# Fitting a nanobody to ribulose-phosphate 3-epimerase

How can one binder satisfy a surface that mixes acidic side chains, a small hydrophobic patch and exposed loop backbone? Nonpolar groups benefit from being covered, but charged and polar groups give up water on burial and need new partners. This site on ribulose-phosphate 3-epimerase, from the Patescibacteria group, poses both problems.

Target sequence: MEVIPAIIPKSYEDLRQKISLVKDFSHFVQIDITDGIFVSSTSWPYSDSVWSEGIFLDMPFCNECNFEFDLMIQDPEKTINDWIMEGASKIVVHVESTDNLELLIAELKEKKIEVGLAFNIETPFDLYSHLLDKADFIQLMGIEKIGFQGQAFSEKIFEKIADLRKRKPDVIMSVDGGVNLENAKRLKEAGVNRVAVGSAVFGSKDIKETIEQFKKI

Starting nanobody: EVQLVESGGGLVQAGGSLRLSCAASGFTSRRLILTWYRQAPGKEREWVAAIISPTSLTYADSVKGRFTISRDNSKNTVYLQMNSLKPEDTAVYYCNVYAITKGVAIAAYWGQGTQVTVSS

Predicted starting complex, target first:
Amino acid sequence: MEVIPAIIPKSYEDLRQKISLVKDFSHFVQIDITDGIFVSSTSWPYSDSVWSEGIFLDMPFCNECNFEFDLMIQDPEKTINDWIMEGASKIVVHVESTDNLELLIAELKEKKIEVGLAFNIETPFDLYSHLLDKADFIQLMGIEKIGFQGQAFSEKIFEKIADLRKRKPDVIMSVDGGVNLENAKRLKEAGVNRVAVGSAVFGSKDIKETIEQFKKI
Amino acid sequence: EVQLVESGGGLVQAGGSLRLSCAASGFTSRRLILTWYRQAPGKEREWVAAIISPTSLTYADSVKGRFTISRDNSKNTVYLQMNSLKPEDTAVYYCNVYAITKGVAIAAYWGQGTQVTVSS
Repeated sequence: MEVIPAIIPKSYEDLRQKISLVKDFSHFVQIDITDGIFVSSTSWPYSDSVWSEGIFLDMPFCNECNFEFDLMIQDPEKTINDWIMEGASKIVVHVESTDNLELLIAELKEKKIEVGLAFNIETPFDLYSHLLDKADFIQLMGIEKIGFQGQAFSEKIFEKIADLRKRKPDVIMSVDGGVNLENAKRLKEAGVNRVAVGSAVFGSKDIKETIEQFKKI
Repeated sequence: EVQLVESGGGLVQAGGSLRLSCAASGFTSRRLILTWYRQAPGKEREWVAAIISPTSLTYADSVKGRFTISRDNSKNTVYLQMNSLKPEDTAVYYCNVYAITKGVAIAAYWGQGTQVTVSS
């Protein structure tokens, strides 16, 4: 099972501290970005009152880690170049967040950024069936209230996993939200390729051992 | 509150045309995805068409080239123009709106449906 530690950064310093806890055990880290508009929570950089056009901070440990930005933000096309400039290797776009999804996918692929499309539990694949093949992977949200860590895992995800696999037998499938060691085994058995894990990693007694246990699934 | 009322259904011979209308009220500044679904007797409800944005219209493969979804914001109305109708298009047609709200997954609103019957 591919496992990616997921961080909802409260500040730049919080981001730095959490990356430092996992950088020696994972080459990829997912950074969950929330703007208070698409979801009600705010993360860095939106929680930082000094964020403005043209001001960029280097990602902490950018020479030691690769970053996937999970953009839980409204109209991400308006800031997409900023995330690319931050050094994104992968960008996850929530299909519900933009009216310009097809153009945004095309721009990211032209710039050779790996593109994930995220679906909330209740969002039907029918609305975006023509775009499922244009993404490098599909992310399914395992929680109903996105933008927060520690949310309860939703059993509804298994119906959505089965639906996606029926539509696209070979799709790379990721699950994010509420993942732990017990449900990760069930997710792999259901055909999930990758999991993004927050509190089950960062709240564990031994982060290294926990990451290794996920990898062995 | 969002209210959706479909009209324009009826009996038509194969090869004929119908135009369905969905009168909608309660539209707000929330982002909306406007859809049509249909359900034949004893069958599961199936998606037909959607307006995801003013520039993004999508159709089920079974209706591509025959059906056109559109919206008239001045009349607060969603349309489904159905041409080259076939007996297999016989169903109750439902207007449906997906509303995207801050911090919440998509919420769906459904109309009561309008019957379309295509005779051979």

Every structure here is a computed model, and every binding outcome is a prediction rather than a measurement. Numbering runs sequentially along each chain, not by an antibody scheme. Target residues are marked as such, and all others belong to the binder.

At the start, Ile33, Ile52 and Tyr98, one from each CDR loop, gather around target Leu127. Arg31 forms a salt bridge with target Asp99, whose backbone hydrogen-bonds to Ser53. In CDR3, Lys102 and Gly103 bond to the backbone of target Gly36 and Phe38, respectively. Each mutant is compared with the parent sequence, meaning the best design so far.

## Thr35→Ser + Ile52→Leu + Tyr98→Arg

Do these three changes leave binding unchanged? No, predicted binding goes down, and the parent sequence stays.

All three original residues meet target Leu127, Thr35 only faintly. Ile52 also lies against target Tyr128, and Tyr98 against target Pro124. The mutant has no reliable modelled placement, so its contacts are unknown. Putting a charge where an aromatic ring covers nonpolar surface is a plausible cost, although the other changes could contribute.

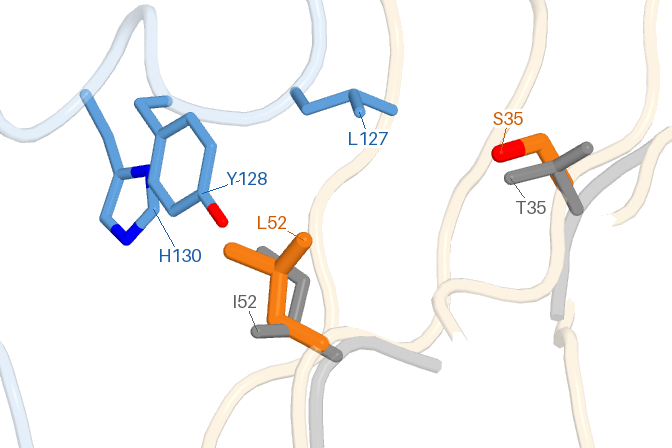
Ile52→Leu and Thr35→Ser near target Leu127, Tyr128 and His130, with old side chains gray, new ones orange and target residues blue. Dashes in these pictures mark polar contacts in a single prediction; some don't hold up in repeat predictions, and the text doesn't count them.

## Ser53→Leu + Ala105→Tyr

Does Ser53→Leu + Ala105→Tyr improve or worsen binding? The prediction is that it worsens it, so neither change is kept.

Leucine lacks the hydroxyl that Ser53 can offer the backbone of target Asp99. In CDR3, Ala105 just brushes target Asn120, and a tyrosine ring needs much more room. Either could matter, but the modelled complex is too uncertain to say.

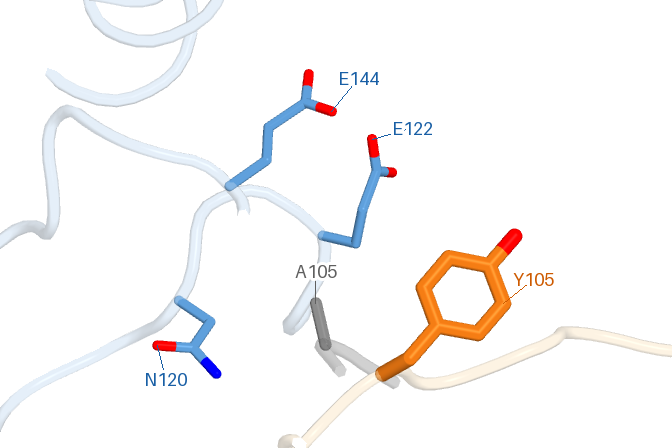
Ala105→Tyr beside target Asn120, Glu122 and Glu144.

## Arg31→Trp + Tyr98→Trp + Ile100→His

What is the verdict on this trio: tighter, looser or the same? Much looser, by prediction, and the mutant is dropped.

Arg31 pairs with target Asp99 and hydrogen-bonds to the backbone of target Glu96 and Thr98. Tryptophan cannot supply that charge or those multiple donors. The mutant also enlarges the ring over target Pro124 and Leu127 and replaces the isoleucine resting on target Glu96. With no dependable structure, the lost salt bridge is only one suspect.

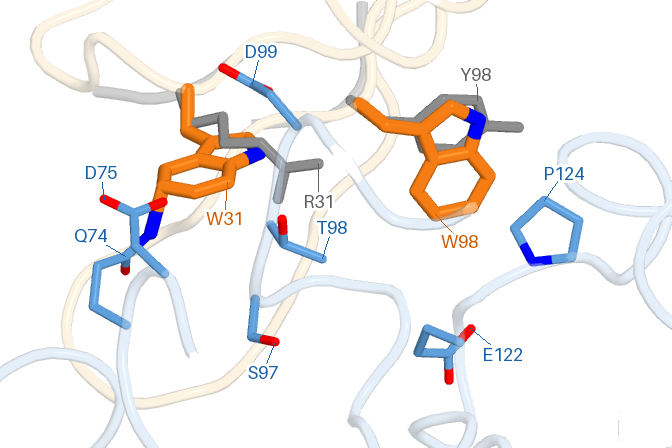
Arg31→Trp and Tyr98→Trp among target residues including Asp75, Thr98, Asp99 and Pro124.

## Ile100→Val + Gly103→Ser

What is the call on Ile100→Val + Gly103→Ser: keep, cut or indifferent? Cut, because predicted binding worsens.

Valine shortens the side chain touching target Glu96. Serine restricts the flexible backbone where Gly103 bonds to target Phe38, though it could in principle keep that bond. The mutant settles into no trustworthy arrangement, and the old contacts do not explain the loss.

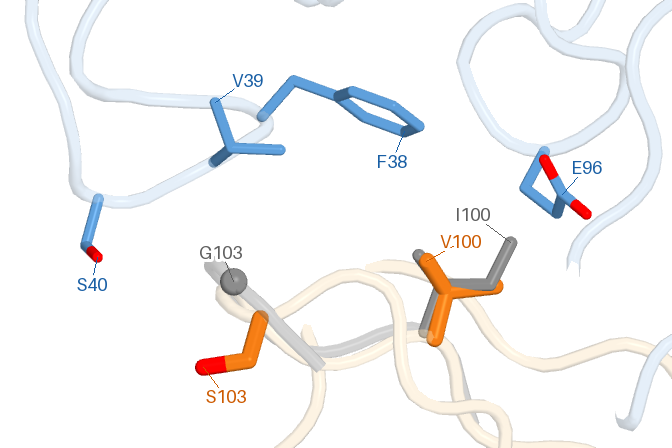
Gly103→Ser and Ile100→Val with target Phe38, Val39, Ser40 and Glu96.

## Ile52→Val + Lys102→Gln + Ile106→Leu

Do these changes impair binding? No, they improve predicted binding, and the mutant becomes the parent sequence.

Val52 covers target Leu127 and Tyr128 with one carbon fewer. Gln102 retains the bond to the backbone of target Gly36 and the contact with target Ser40, while its other packing shifts from target Ile37 to Val39. Leu106 stays on target Thr123 but leaves target Glu96. A neutral amide may suit the uncharged loop segment better than lysine does, but no change is tested alone.

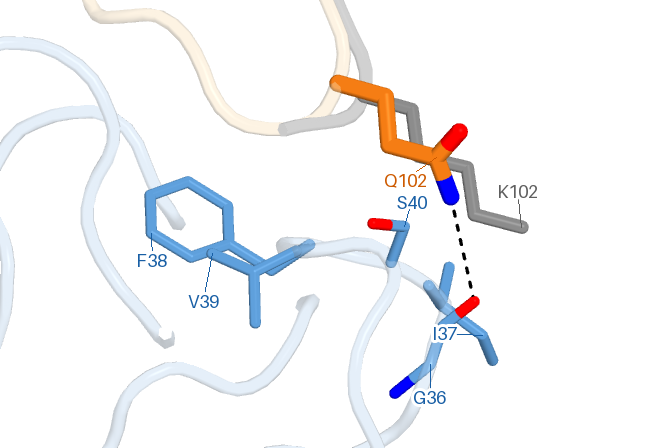
Lys102→Gln against the target loop from Gly36 to Ser40.

## Ser53→Tyr + Ile100→Lys

Does Ser53→Tyr + Ile100→Lys leave binding as it is? No, computed binding falls sharply, and the parent sequence stands.

Tyrosine carries its hydroxyl much farther out than serine, probably too far to preserve the bond to target Asp99. Lysine might seem a natural partner for target Glu96, which Ile100 touches, but a salt bridge needs suitable geometry to repay the loss of water. No credible complex emerges to test either idea.

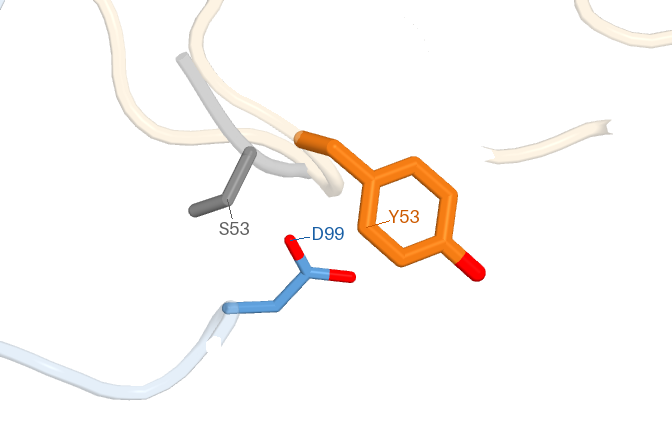
Ser53→Tyr near target Asp99, with the mutant laid onto the parent sequence's pose.

## Thr58→Val + Gly103→Ser

Is binding tighter, looser or the same with Thr58→Val + Gly103→Ser? Tighter, the prediction says, and both changes are carried forward.

Ser103 keeps glycine's main-chain bond to target Phe38 and adds another to target Ile146. It also hydrogen-bonds to both backbone and side chain of target Ser40 and nestles against target Val39 and Lys145. In CDR2, Val58 only grazes target Asp126, Leu127 and His130, whereas threonine sits firmly against that histidine.

Bridging two target loops is the likelier source of the gain. Yet the same serine fares worse alongside Ile100→Val in the starting design, so its value may depend on the surrounding sequence.

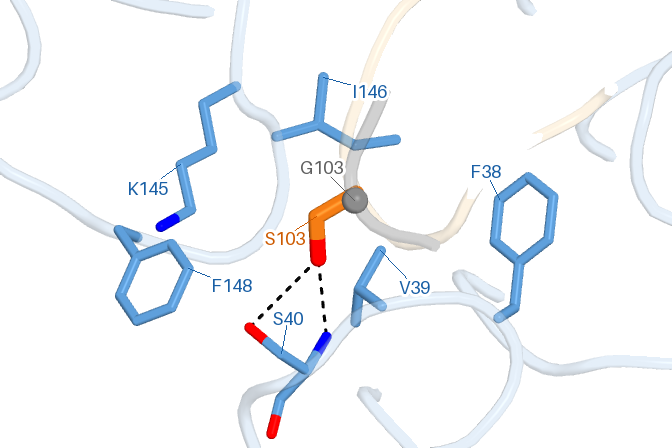
Gly103→Ser with target Phe38, Val39, Ser40, Lys145, Ile146 and Phe148.

## Ser53→Thr + Leu106→Gly

Is Ser53→Thr + Leu106→Gly one to keep, cut or treat with indifference? Cut, as predicted binding is far worse.

Threonine preserves a hydroxyl, but its methyl group may crowd the approach to target Asp99. Glycine removes the side chain lying on target Thr123 and may loosen CDR3. Both remain inferences, since the mutant cannot be placed with confidence.

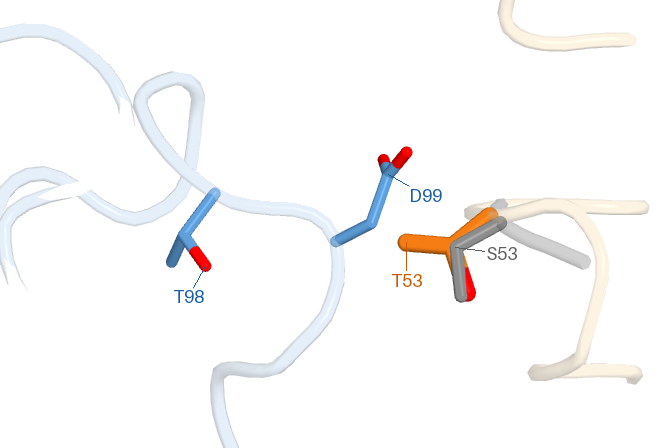
Ser53→Thr near target Thr98 and Asp99, with the mutant superimposed on the parent sequence's pose.

## Thr101→Glu + Ala105→Gly

Does Thr101→Glu + Ala105→Gly impair binding? No, modelled binding improves, making this the parent sequence.

Position 101 has no lasting target contact before or after. Ala105 rests on target Glu122 going in, whereas Gly105 merely skims target Glu96 and Asn120. Next door, Leu106 gains packing against target Glu96. Removing a methyl may let the loop settle differently, though an indirect effect of Glu101 is also possible.

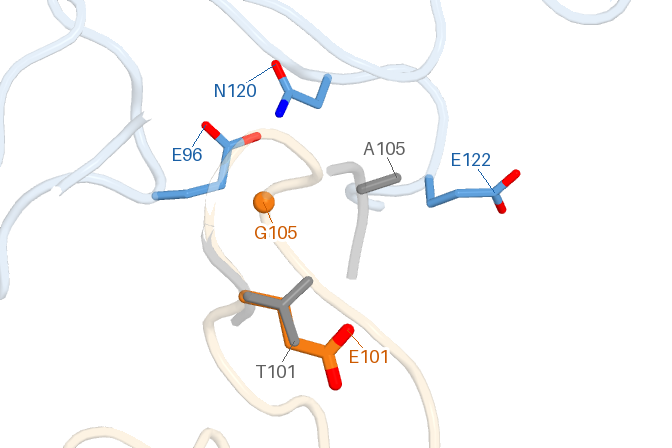
Ala105→Gly and Thr101→Glu with target Glu96, Asn120 and Glu122.

## Thr35→Arg + Ile100→Thr

Is binding unchanged by Thr35→Arg + Ile100→Thr? No, it is predicted to drop steeply, and both changes are discarded.

Thr35 makes only glancing contact with target Leu127, as Ile100 now does with target Glu96. Light contact need not mean spare room: arginine brings bulk and charge to the edge of the hydrophobic patch, while threonine makes position 100 more polar. The mutant's placement is too doubtful to separate these effects.

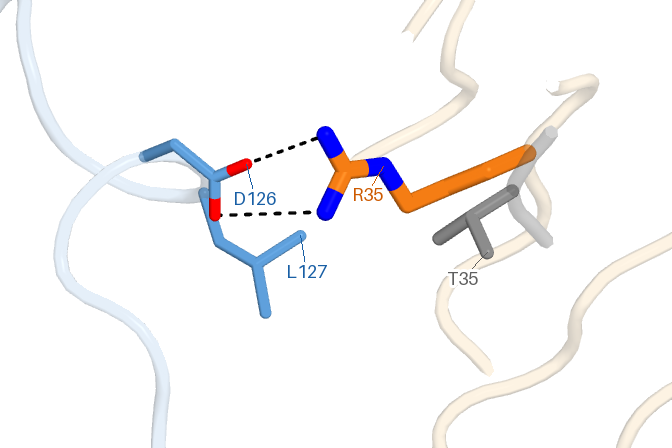
Thr35→Arg beside target Asp126 and Leu127.

## Ile100→Val + Ala107→Lys

Can you tell whether Ile100→Val + Ala107→Lys improves or worsens binding? It improves predicted binding, and both changes enter the parent sequence.

Val100 touches target Glu96 as lightly as isoleucine does, and neither residue at 107 engages the target consistently. Gln102 even loses a contact with target Ile37 that is present going in. These contacts do not explain the gain. Valine's appearance in an earlier losing pair also cautions against judging one change by a combined result.

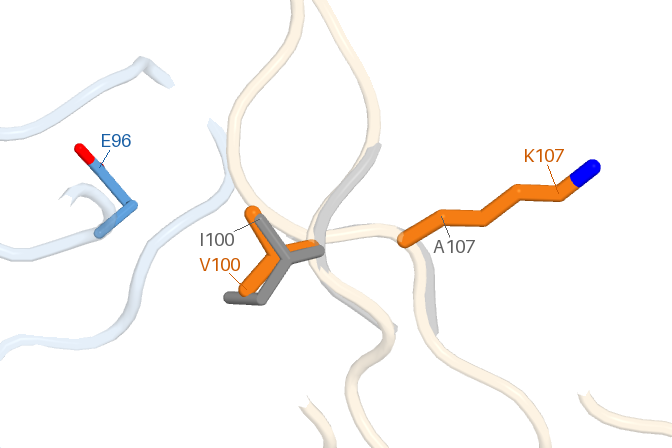
Ile100→Val and Ala107→Lys with target Glu96.

## Ile33→Leu + Tyr98→Arg + Gly105→Ser

Do these three changes make binding tighter, looser or the same? Far looser in the prediction, so the parent sequence is retained.

Ile33 and Tyr98 both press on target Leu127, and the mutant reshapes one and charges the other. Serine adds a side chain near target Glu96 and Asn120. No reliable new contacts can be read, but another loss involving Arg98 fits the idea that this patch prefers an uncharged ring.

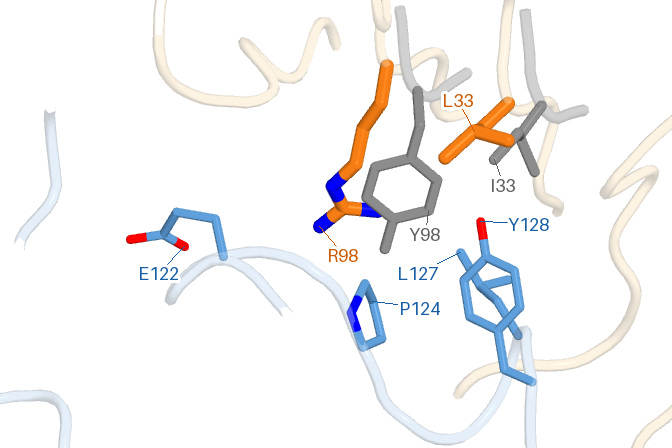
Tyr98→Arg and Ile33→Leu with target Glu122, Pro124, Leu127 and Tyr128.

## Tyr98→Ala + Gly105→Phe

Should Tyr98→Ala + Gly105→Phe be kept or cut, or does it not matter? Cut, because computed binding worsens greatly.

Alanine is probably too short to cover target Pro124 and Leu127 as tyrosine does. Phenylalanine adds a ring where glycine passes close to target Glu96 and Asn120. A gap in one place and crowding in another would make sense, though the modelling yields no firm structure.

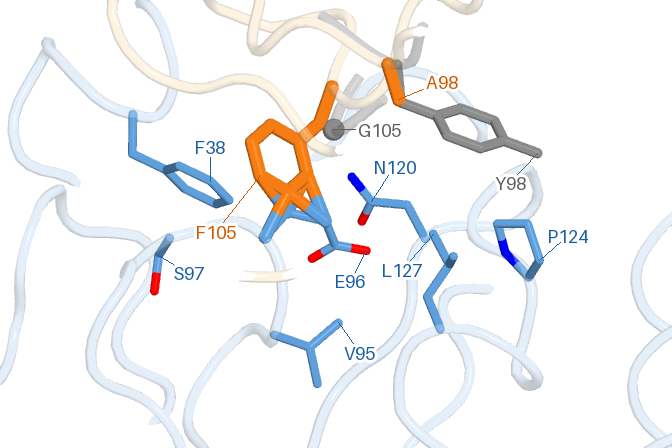
Gly105→Phe and Tyr98→Ala among target residues including Phe38, Glu96, Asn120, Pro124 and Leu127.

## Ile33→Leu + Ser53→Gly + Ser103→Pro

Does this combination impair binding? Yes, predicted binding is severely impaired, and the mutant is set aside.

Leu33 still meets target Leu127, but Gly53 loses the hydrogen bond to target Asp99. Proline has neither a backbone NH nor a hydroxyl, and Pro103 gives up the bonds to target Phe38, Ser40 and Ile146, keeping only contact with target Lys145.

Elsewhere, Arg31 and Gln102 lose their bonds to the backbone of target Glu96 and Gly36, and Val52 leaves target Tyr128. New packing between Val58 and target His130 apparently cannot offset these losses.

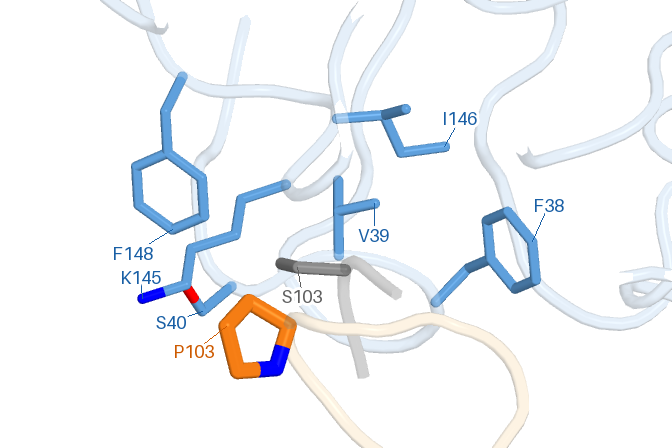
Ser103→Pro with target Phe38, Val39, Ser40, Lys145, Ile146 and Phe148.

## Tyr98→Leu + Gly105→Leu

Does Tyr98→Leu + Gly105→Leu leave binding unchanged? No, predicted binding goes far down, and the parent sequence stays.

Leu98 meets target Thr123 instead of target Pro124 and Leu127. Leu105 reaches target Val39, Lys145 and Ile146, and Val100 gains target Phe38. However, Arg31 loses its packing against target Asp99, and Gln102 loses both contact with target Val39 and a bond to the backbone of target Ile37. The new hydrophobic contacts seem to come at the price of a shifted, poorer fit.

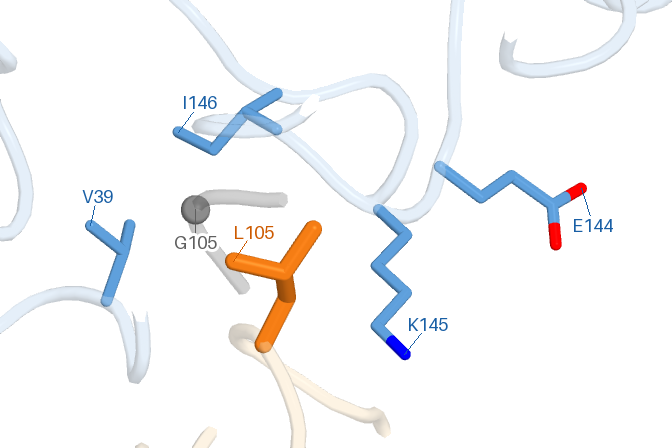
Gly105→Leu near target Val39, Glu144, Lys145 and Ile146, with the old binder laid onto the new pose.

## The design and its target

The best design overall is predicted to bind far better than the start, with a confidently modelled interface. It carries Ile52→Val + Thr58→Val + Ile100→Val + Thr101→Glu + Lys102→Gln + Gly103→Ser + Ala105→Gly + Ile106→Leu + Ala107→Lys.

Final nanobody: EVQLVESGGGLVQAGGSLRLSCAASGFTSRRLILTWYRQAPGKEREWVAAIVSPTSLVYADSVKGRFTISRDNSKNTVYLQMNSLKPEDTAVYYCNVYAVEQSVGLKAYWGQGTQVTVSS

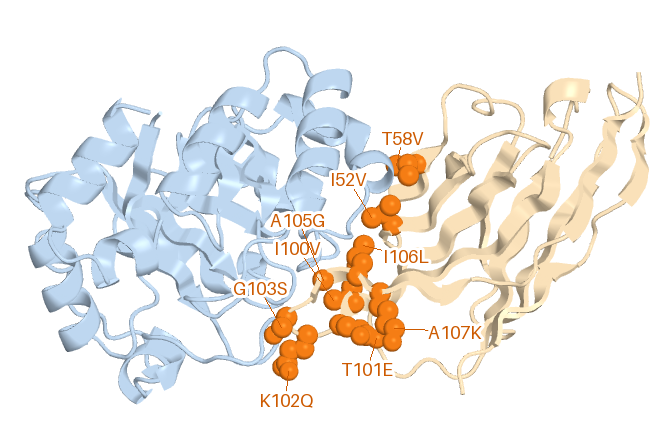
The whole final complex, with the target pale blue, the binder pale orange and side chains that differ from the start as orange spheres.

What does this target want from a binder? The predictions favor hydrophobic cover for target Leu127 and its neighbors, from aliphatic Ile33 and Val52 and aromatic Tyr98. Leu106 on target Thr123 and framework Trp47 on target Asp126 flank that cover. At the acidic edge, they favor positive charge, with Arg31 pairing with target Asp99 and Arg30 with target Asp75, plus the small hydroxyl of Ser53.

Along the target's loops, they favor neutral hydrogen-bonding groups: Gln102 at target Gly36 and Ile37, Ser103 bridging target Phe38, Ser40 and Ile146, and the Val104 backbone at target Asn120. Position 105 fares best in designs with glycine, and position 100 with valine or isoleucine.

The predictions argue against replacing Tyr98 or Ser53, placing bulk at 105 or making 100 polar. On thinner evidence, they also discourage losing Arg31 or Leu106, or putting arginine at 35 or proline at 103. Because every mutant combines changes, these preferences are inferred from patterns across designs.